The target is the Sedlin N-terminal conserved region-containing protein of Hexamita inflata.

Target sequence: MSAQVAILSKYETFIFSAQYNNKGQPETIDPMSQLFFYSLLDEIYIKINKQKTEEVSDYLLLNFAQNNGQKIHCYLTFSQNIMFLSISEDISVSDDLIRQFFFNFHKIYSIELLNPFYRDGAPVASEALLSDVSGIIMPIVGK

Starting nanobody, numbered sequentially: EVQLVESGGGLVQAGGSLRLSCVASGIIVEENLLAWYRQPPGNERDWVATIFKDEISYADSVKGRFTVSRDNAKNTLYLQMNSLEPEDTATYYCWDITNLIWGQGTLVTVSS

The predicted pose of the binder on its target:
């Protein structure tokens, strides 16, 4: 059982991409999942633009898509990056737990951006980031 | 300011039991994503269990032996450890995943 997480920049480059097993250990990333995330971009932007015109500022898209037995959740950050969480359909998780995951993921990501040498859109290759994301994914994949 | 203080560690014989406590301030234990981790001597921290609202998960190595609970009135998270084995020897940490804050840890030693 595996879960995938990713951050796609507004320049359509992956800032972060990782895959975890049910023990929270990093695995080799399935590149087809990354292609699928790209395929969702137009629909995501359409959905978000509709929300802006309705005075809603909630950019969280729960169960936005399904691919290869996984449910895909999305969150658009204020800086216009898109965070993805792809988890097995077999995992029963509440919407609240998914919201909490994105809240924590965004917080961890934001701390990485406090580095004054970080270039917008650049990949973040950090063992600490992999470990922190492992911690916040465990409540989901450890089920 | 968020603080987590673990207690209840000590020396116990194999087969025995201990209950660890994590007293929290600056958060509401019922609302936060909290976890127990442990660090065996000379090793990396290992995930033990996570609790978020009514959703609790356990590592395979502790399932059936360890139980997480909380007392919302005391704002305290518990780890009940039964059927302890020497391999359970570690410093046990409470982690507030929501705020990314660790406690200081409490040492559990299981002797044969």
């Amino acid at each position: 059982m595996s879960a995938q997480v990713a951050i796609l920049s507004k320049y359509e480059t992956f800032i972060f991409s990782a895959q975890y097993n049910n023990k929270g250990q990093p695995e080799t990333i399935d590149p087809m999942s990354q292609l699928f995330f790209y395929s969702l971009l137009d629909e995501i932007y359409i959905k978000i633009n509709k929300q802006k015109t309705e005075e809603v500022s909630d950019y969280l898209l729960l169960n936005f898509a399904q691919n290869n037995g996984q449910k895909i959740h999305c969150y658009l950050t204020f800086s216009q990056n898109i965070m993805f969480l792809s988890i097995s359909e077999d995992i029963s998780v509440s919407d609240d737990l998914i919201r909490q995951f994105f809240f924590n993921f965004h917080k961890i990501y934001s701390i990485e951006l406090l580095n004054p040498f970080y270039r917008d859109g650049a990949p973040v290759a950090s063992e600490a980031l992999l470990s922190d994301v492992s911690g916040i994914i465990m409540p989901i994949v450890g089920k | 300011e968020v603080q987590l203080v673990e207690s209840g560690g000590g020396l116990v014989q194999a087969g025995g039991s201990l209950r660890l406590s994590c007293v929290a301030s600056g958060i509401i234990v019922e609302e936060n994503l909290l976890a127990w981790y442990r660090q065996p001597p000379g090793n990396e921290r290992d995930w033990v269990a996570t609790i978020f609202k009514d959703e609790i998960s356990y590592a395979d190595s502790v399932k059936g032996r360890f139980t997480v609970s909380r007392d919302n009135a005391k704002n305290t998270l518990y780890l009940q450890m039964n059927s302890l084995e020497p391999e359970d020897t570690a410093t046990y940490y409470c982690w507030d995943i929501t705020n990314l804050i660790w406690g200081q840890g409490t040492l559990v030693t299981v002797s044969s």

All structures and effects on binding here are computational predictions, not measurements.

## Mutant 1: I97→R/N99→P

In the binder's CDR3, I97 rests against target I136, while N99 grazes target K107. If the starting design acquires I97→R/N99→P, which way does binding move?

Result: Sharply downward, the prediction says. No reliable bound arrangement emerges. A charge beside a hydrophobic residue or a proline constraining the loop could each be responsible.

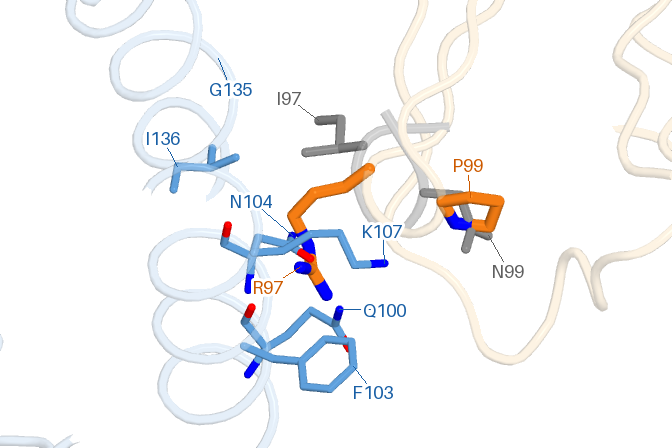
I97→R/N99→P overlaid on the earlier design's pose, with old side chains gray, new ones orange and target residues, including K107 and I136, blue. Each close-up shows one of several predicted models, with close polar atoms joined by dashes; some don't hold up in repeat predictions, and the text doesn't count them.

## Mutant 2: T98→R

Binder T98, in CDR3, lies against target Q100 and hydrogen-bonds to it. Is T98→R deleterious to binding?

Result: Yes, it is predicted to be severely deleterious. The binder can no longer be placed with confidence. Arginine is probably too long to reproduce threonine's close polar fit against the helix.

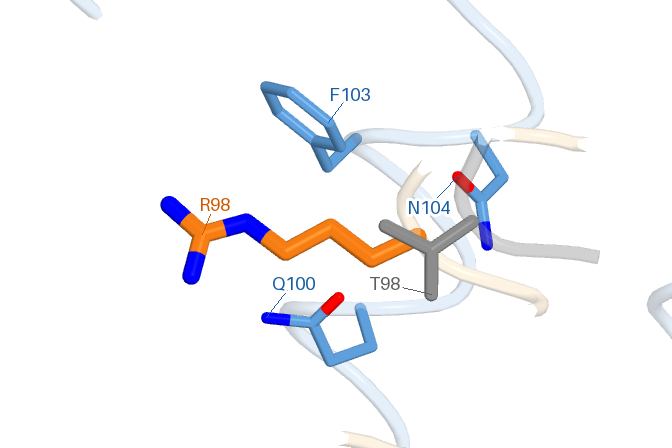
T98→R beside target Q100, F103 and N104.

## Mutant 3: T50→W/K53→R/E55→T

In CDR2, T50 touches target P139 and K53 forms a salt bridge with target D96. Binder E55 hydrogen-bonds to target S94 and pairs with target K143. Does the T50→W/K53→R/E55→T mutant hold the target more tightly?

Result: Seemingly not; its modelled grip loosens greatly, leaving no trustworthy pose. Threonine lacks glutamate's reach and charge, and tryptophan may crowd target P139, but no single edit can be blamed.

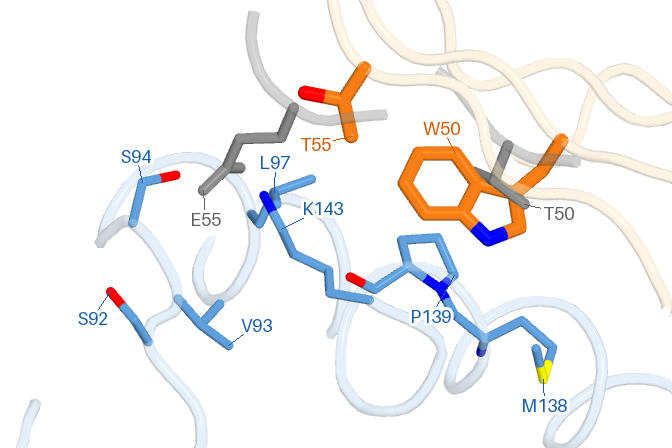
E55→T and T50→W with target S94, P139 and K143.

## Mutant 4: T50→R

Binder T50 offers only a short side chain to target P139. Compared with the starting design, does the T50→R version bind better?

Result: Yes, predicted binding improves greatly, making this the best design so far. R50 still touches target P139 and now hydrogen-bonds to its backbone, plausibly thanks to arginine's reach.

Elsewhere, binder Y37 gains a hydrogen bond to the target's G135 backbone, and binder D60 meets target K143. Binder L33 leaves target P139, E55 loses its salt bridge, and T98 loses a backbone hydrogen bond to target K107. The gain may therefore reflect a wider resettling.

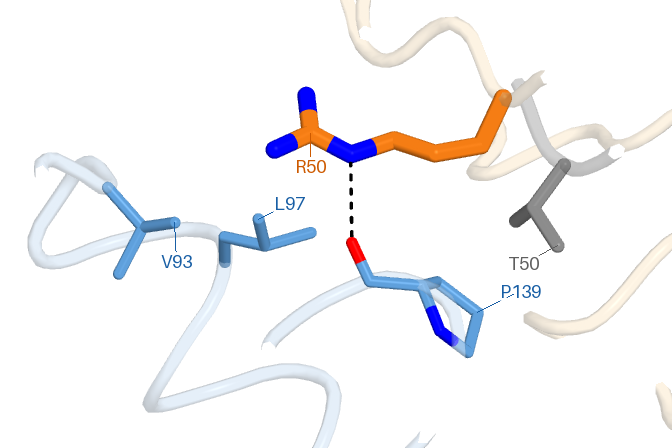
T50→R near target V93, L97 and P139.

## Mutant 5: I28→N/F52→L/K53→H

I28, in CDR1, has no lasting target contact. Binder F52 covers target D96, L97 and Q100, and binder K53 pairs with D96. Is I28→N/F52→L/K53→H worth synthesizing for tighter binding?

Result: No, it is expected to bind far worse than the best design so far. No dependable complex is found. A smaller contact surface, a missing salt bridge or an altered CDR1 might contribute.

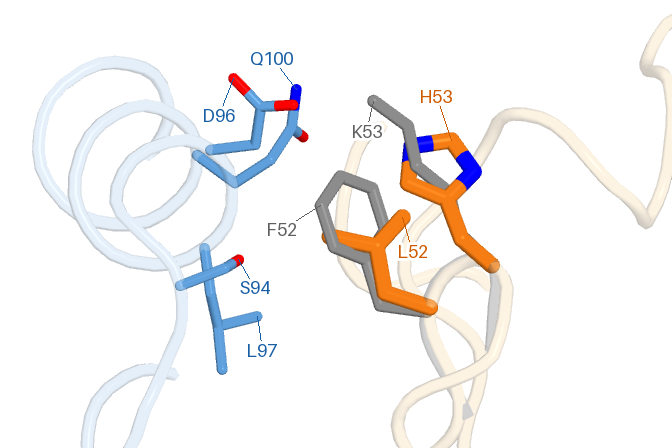
F52→L and K53→H overlaid on the earlier pose, by target D96, L97 and Q100.

## Mutant 6: R50→W/W95→M/L100→Y

Binder R50 bonds to the target's P139 backbone. In CDR3, W95 lies over target G135, and L100 against target K107 and I108. Where would R50→W/W95→M/L100→Y move binding?

Result: Far downward, by computation, with no credible pose. Glycine leaves an exposed patch of helix that a broad ring may cover better than methionine, though the bulkier residues at 50 and 100 could also hurt.

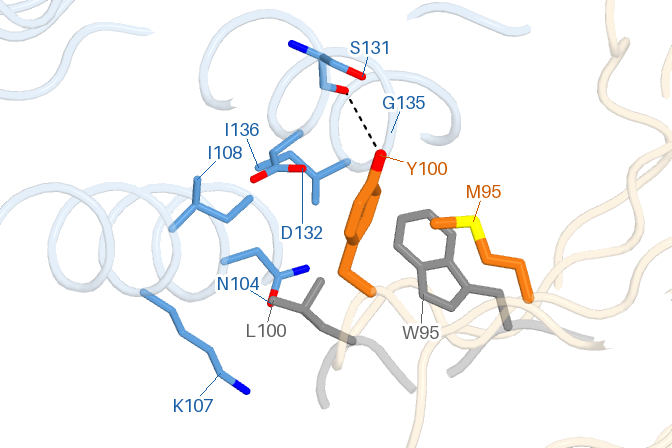
L100→Y and W95→M with target K107, I108, G135 and I136.

## Mutant 7: I97→K

Binder I97 now sits against target P139, and its backbone hydrogen-bonds to target N104. Does I97→K harm binding?

Result: Yes, the predicted harm is large, and the binder's placement becomes uncertain. Lysine probably brings a charge into a spot suited to a hydrophobic side chain, which also fits the arginine in mutant 1.

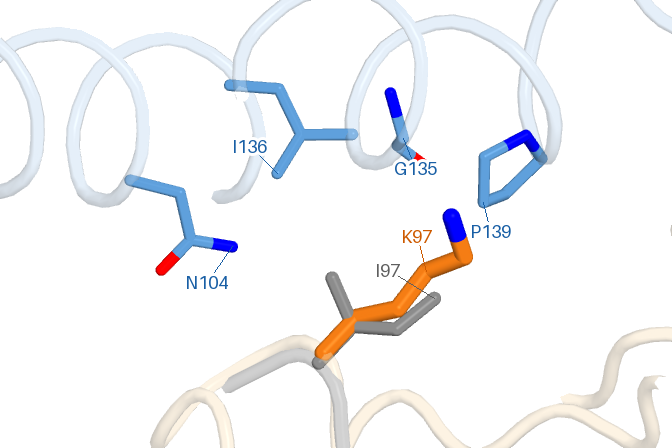
I97→K overlaid on the earlier pose, among target N104, I136 and P139.

## Mutant 8: L33→S

L33, in CDR1, nestles against target L97. Does the L33→S mutant grip the target more firmly?

Result: Seemingly not; its computed hold is much weaker. No convincing complex emerges. Small, polar serine presumably cannot replace the hydrophobic contact between the leucines.

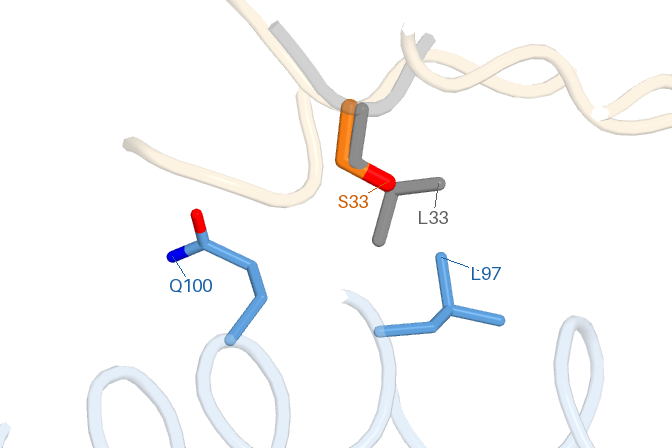
L33→S facing target L97 and Q100.

## Mutant 9: R50→F

Binder R50 both touches target P139 and bonds to its backbone. Does R50→F improve on the best design so far?

Result: No, predicted binding declines. F50 contacts target L97, P139 and K143, but its ring cannot donate the hydrogen bond. Binder L33 regains target P139 and E55 its salt bridge, while packing is lost between E55 and target S94 and between binder D60 and target K143. A rigid ring may fit here less well than a flexible polar chain.

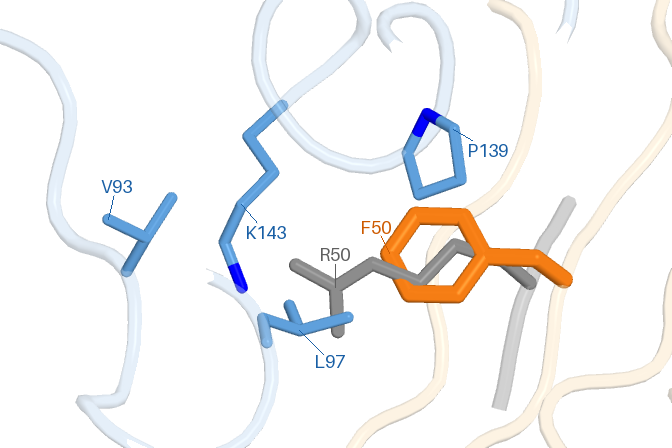
R50→F among target L97, P139 and K143.

## Mutant 10: F52→L/S57→G/N99→D

Binder F52 lies across target D96, L97 and Q100. S57, also in CDR2, makes no consistent contact, and binder N99 only brushes target K107. Is F52→L/S57→G/N99→D worth making for higher affinity?

Result: Yes, likely so; it is predicted to bind better, and all three edits carry forward. L52 keeps target D96 and L97, G57 stays out of steady contact, and D99 remains marginal. Binder R50 now reaches target L97, W95 reaches target I136, and the T98 backbone bonds to target N104.

Leucine may allow closer seating, glycine may relax the loop, and aspartate may attract target K107, but their contributions cannot be separated. F52→L also appears in mutant 5, so a losing combination does not condemn each of its edits.

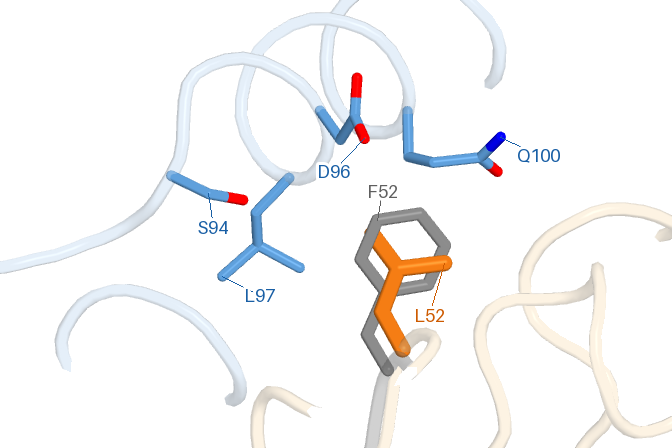
F52→L beside target D96, L97 and Q100.

## Mutant 11: K53→H

Binder K53 still forms its salt bridge with target D96. If the best design so far takes on K53→H, which way does binding go?

Result: Probably nowhere; the prediction stays about flat, and K53 is retained. H53 hardly reaches D96, suggesting that the salt bridge adds little, perhaps because water competes for both charges.

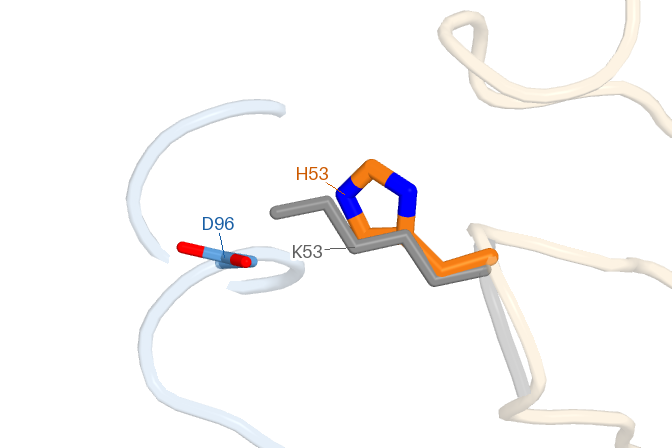
K53→H next to target D96.

## Mutant 12: L33→V/L52→F

Binder L33 contacts target L97 and Q100, while binder L52 contacts target D96 and L97. Is L33→V/L52→F detrimental to binding?

Result: Yes, strongly so in the prediction. Both positions keep their partners, yet binder T98 loses its packing against target Q100 and its backbone bond to target N104. Changed shapes here may shift how CDR3 sits, although neither edit is isolated.

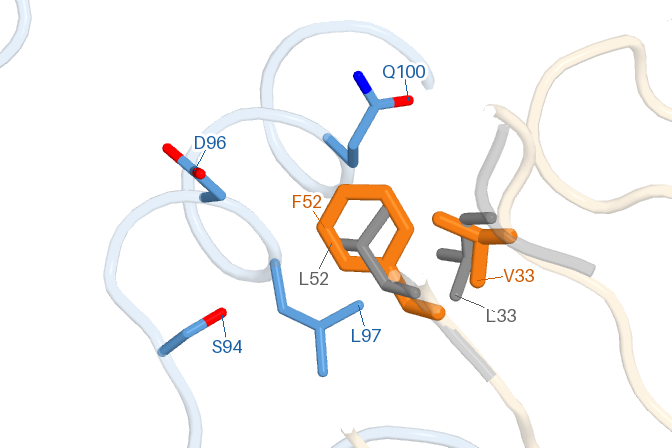
L52→F and L33→V around target D96, L97 and Q100.

## Mutant 13: D99→Y

Binder D99 makes only glancing contact with target K107. Does the D99→Y mutant hold on more tightly?

Result: Apparently not; its modelled grip loosens. Y99 is just as peripheral, but neighbouring T98 loses its backbone bond to target N104. Aspartate may help through loop shape or longer-range attraction to K107.

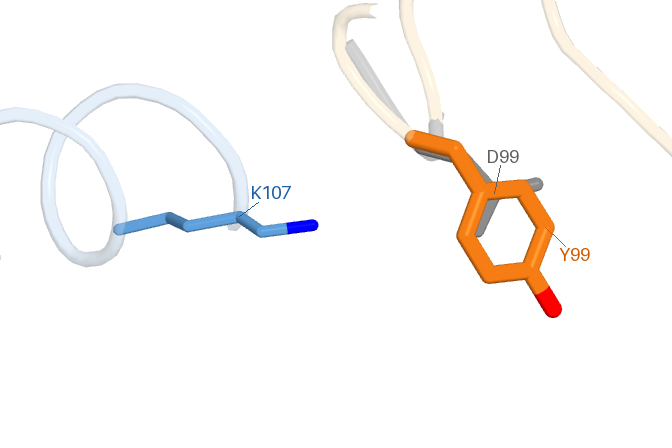
D99→Y near target K107.

## Mutant 14: L52→K/D99→Q

Binder L52 leans on target D96 and L97, and binder D99 skims target K107. Against the best design so far, does L52→K/D99→Q show improved binding?

Result: No, computed binding falls steeply, and the pose is unresolved. Lysine may suit hydrophobic L97 poorly despite the acidic D96 nearby, while glutamine removes a possibly useful negative charge.

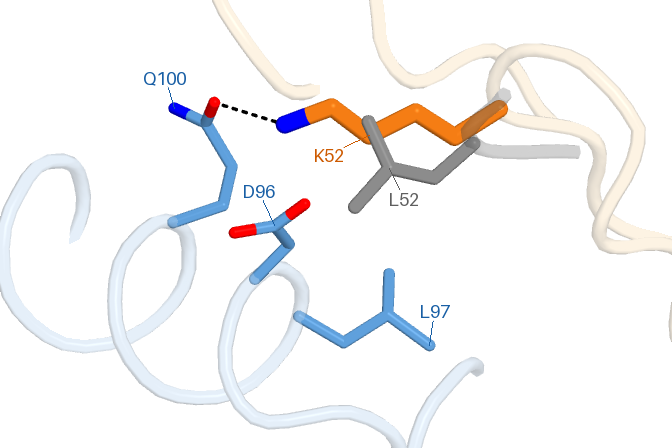
L52→K with target D96, L97 and Q100.

## Mutant 15: R50→S/K53→H

Binder R50 touches target L97 and P139 and bonds to the latter's backbone, while binder K53 pairs with target D96. Does R50→S/K53→H merit synthesis if tighter binding is the goal?

Result: Yes, probably; predicted binding improves, and both edits are kept. S50 touches target P139, and H53 scarcely meets D96. Binder E55 recovers its salt bridge to target K143 as binder D60 loses contact with that residue.

Since K53→H alone is neutral, serine is the likelier cause, perhaps by making room for that bridge. However, the bridge also forms with T50 and F50, so contacts do not fully explain the gain.

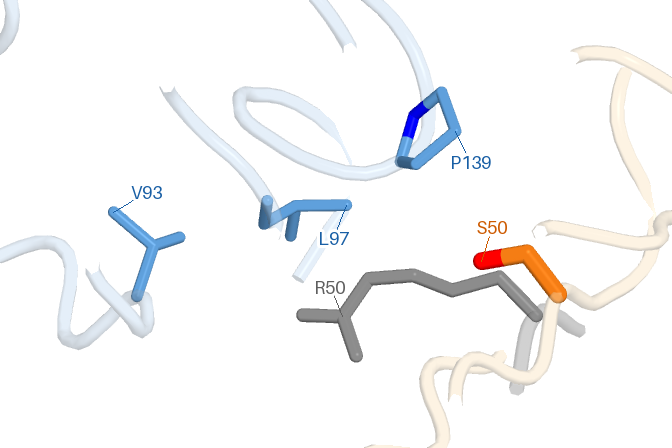
R50→S near target V93, L97 and P139.

## What the target wants

The best design overall is mutant 15, which differs from the start by T50→S/F52→L/K53→H/S57→G/N99→D. It is predicted to bind far better than the starting design, with a confidently modelled interface.

Final sequence: EVQLVESGGGLVQAGGSLRLSCVASGIIVEENLLAWYRQPPGNERDWVASILHDEIGYADSVKGRFTVSRDNAKNTLYLQMNSLEPEDTATYYCWDITDLIWGQGTLVTVSS

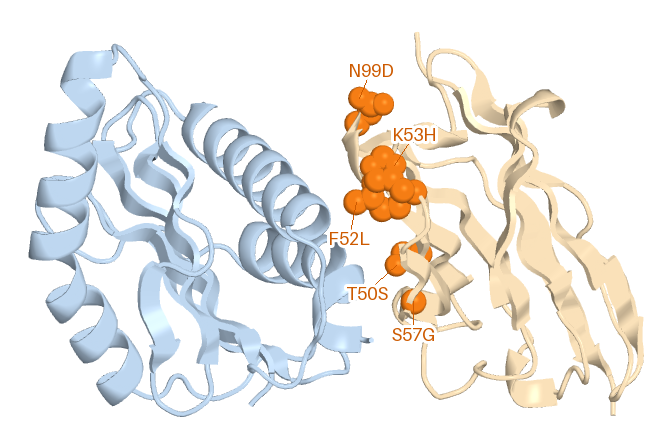
The final complex, with the target pale blue, the binder pale orange and side chains that differ from the start as orange spheres.

The predictions favor hydrophobic side chains against this mostly helical site: binder L33 and L52 on target L97, and binder I97 on target I136 and P139. Binder W95 covers target G135 and I136, and L100 meets target K107, though neither is tested alone. Framework Y37 and W47 also engage the target between G135 and G142, but are never varied.

Around these, the predictions favor well-placed polar groups: binder T98 bonding to target Q100 and N104, aspartate beside it at 99, and binder E55 reaching target S94 and K143. At binder position 50, serine appears best, followed by arginine, with phenylalanine and threonine behind arginine. The salt bridge from position 53 seems dispensable.

The single edits argue against a positive charge at binder position 97, a long side chain at 98, a small polar one at 33, and aromatic rings in place of the preferred residues at 50 or 99. Lysine at 52 also looks risky, although that evidence comes only from a combined mutant.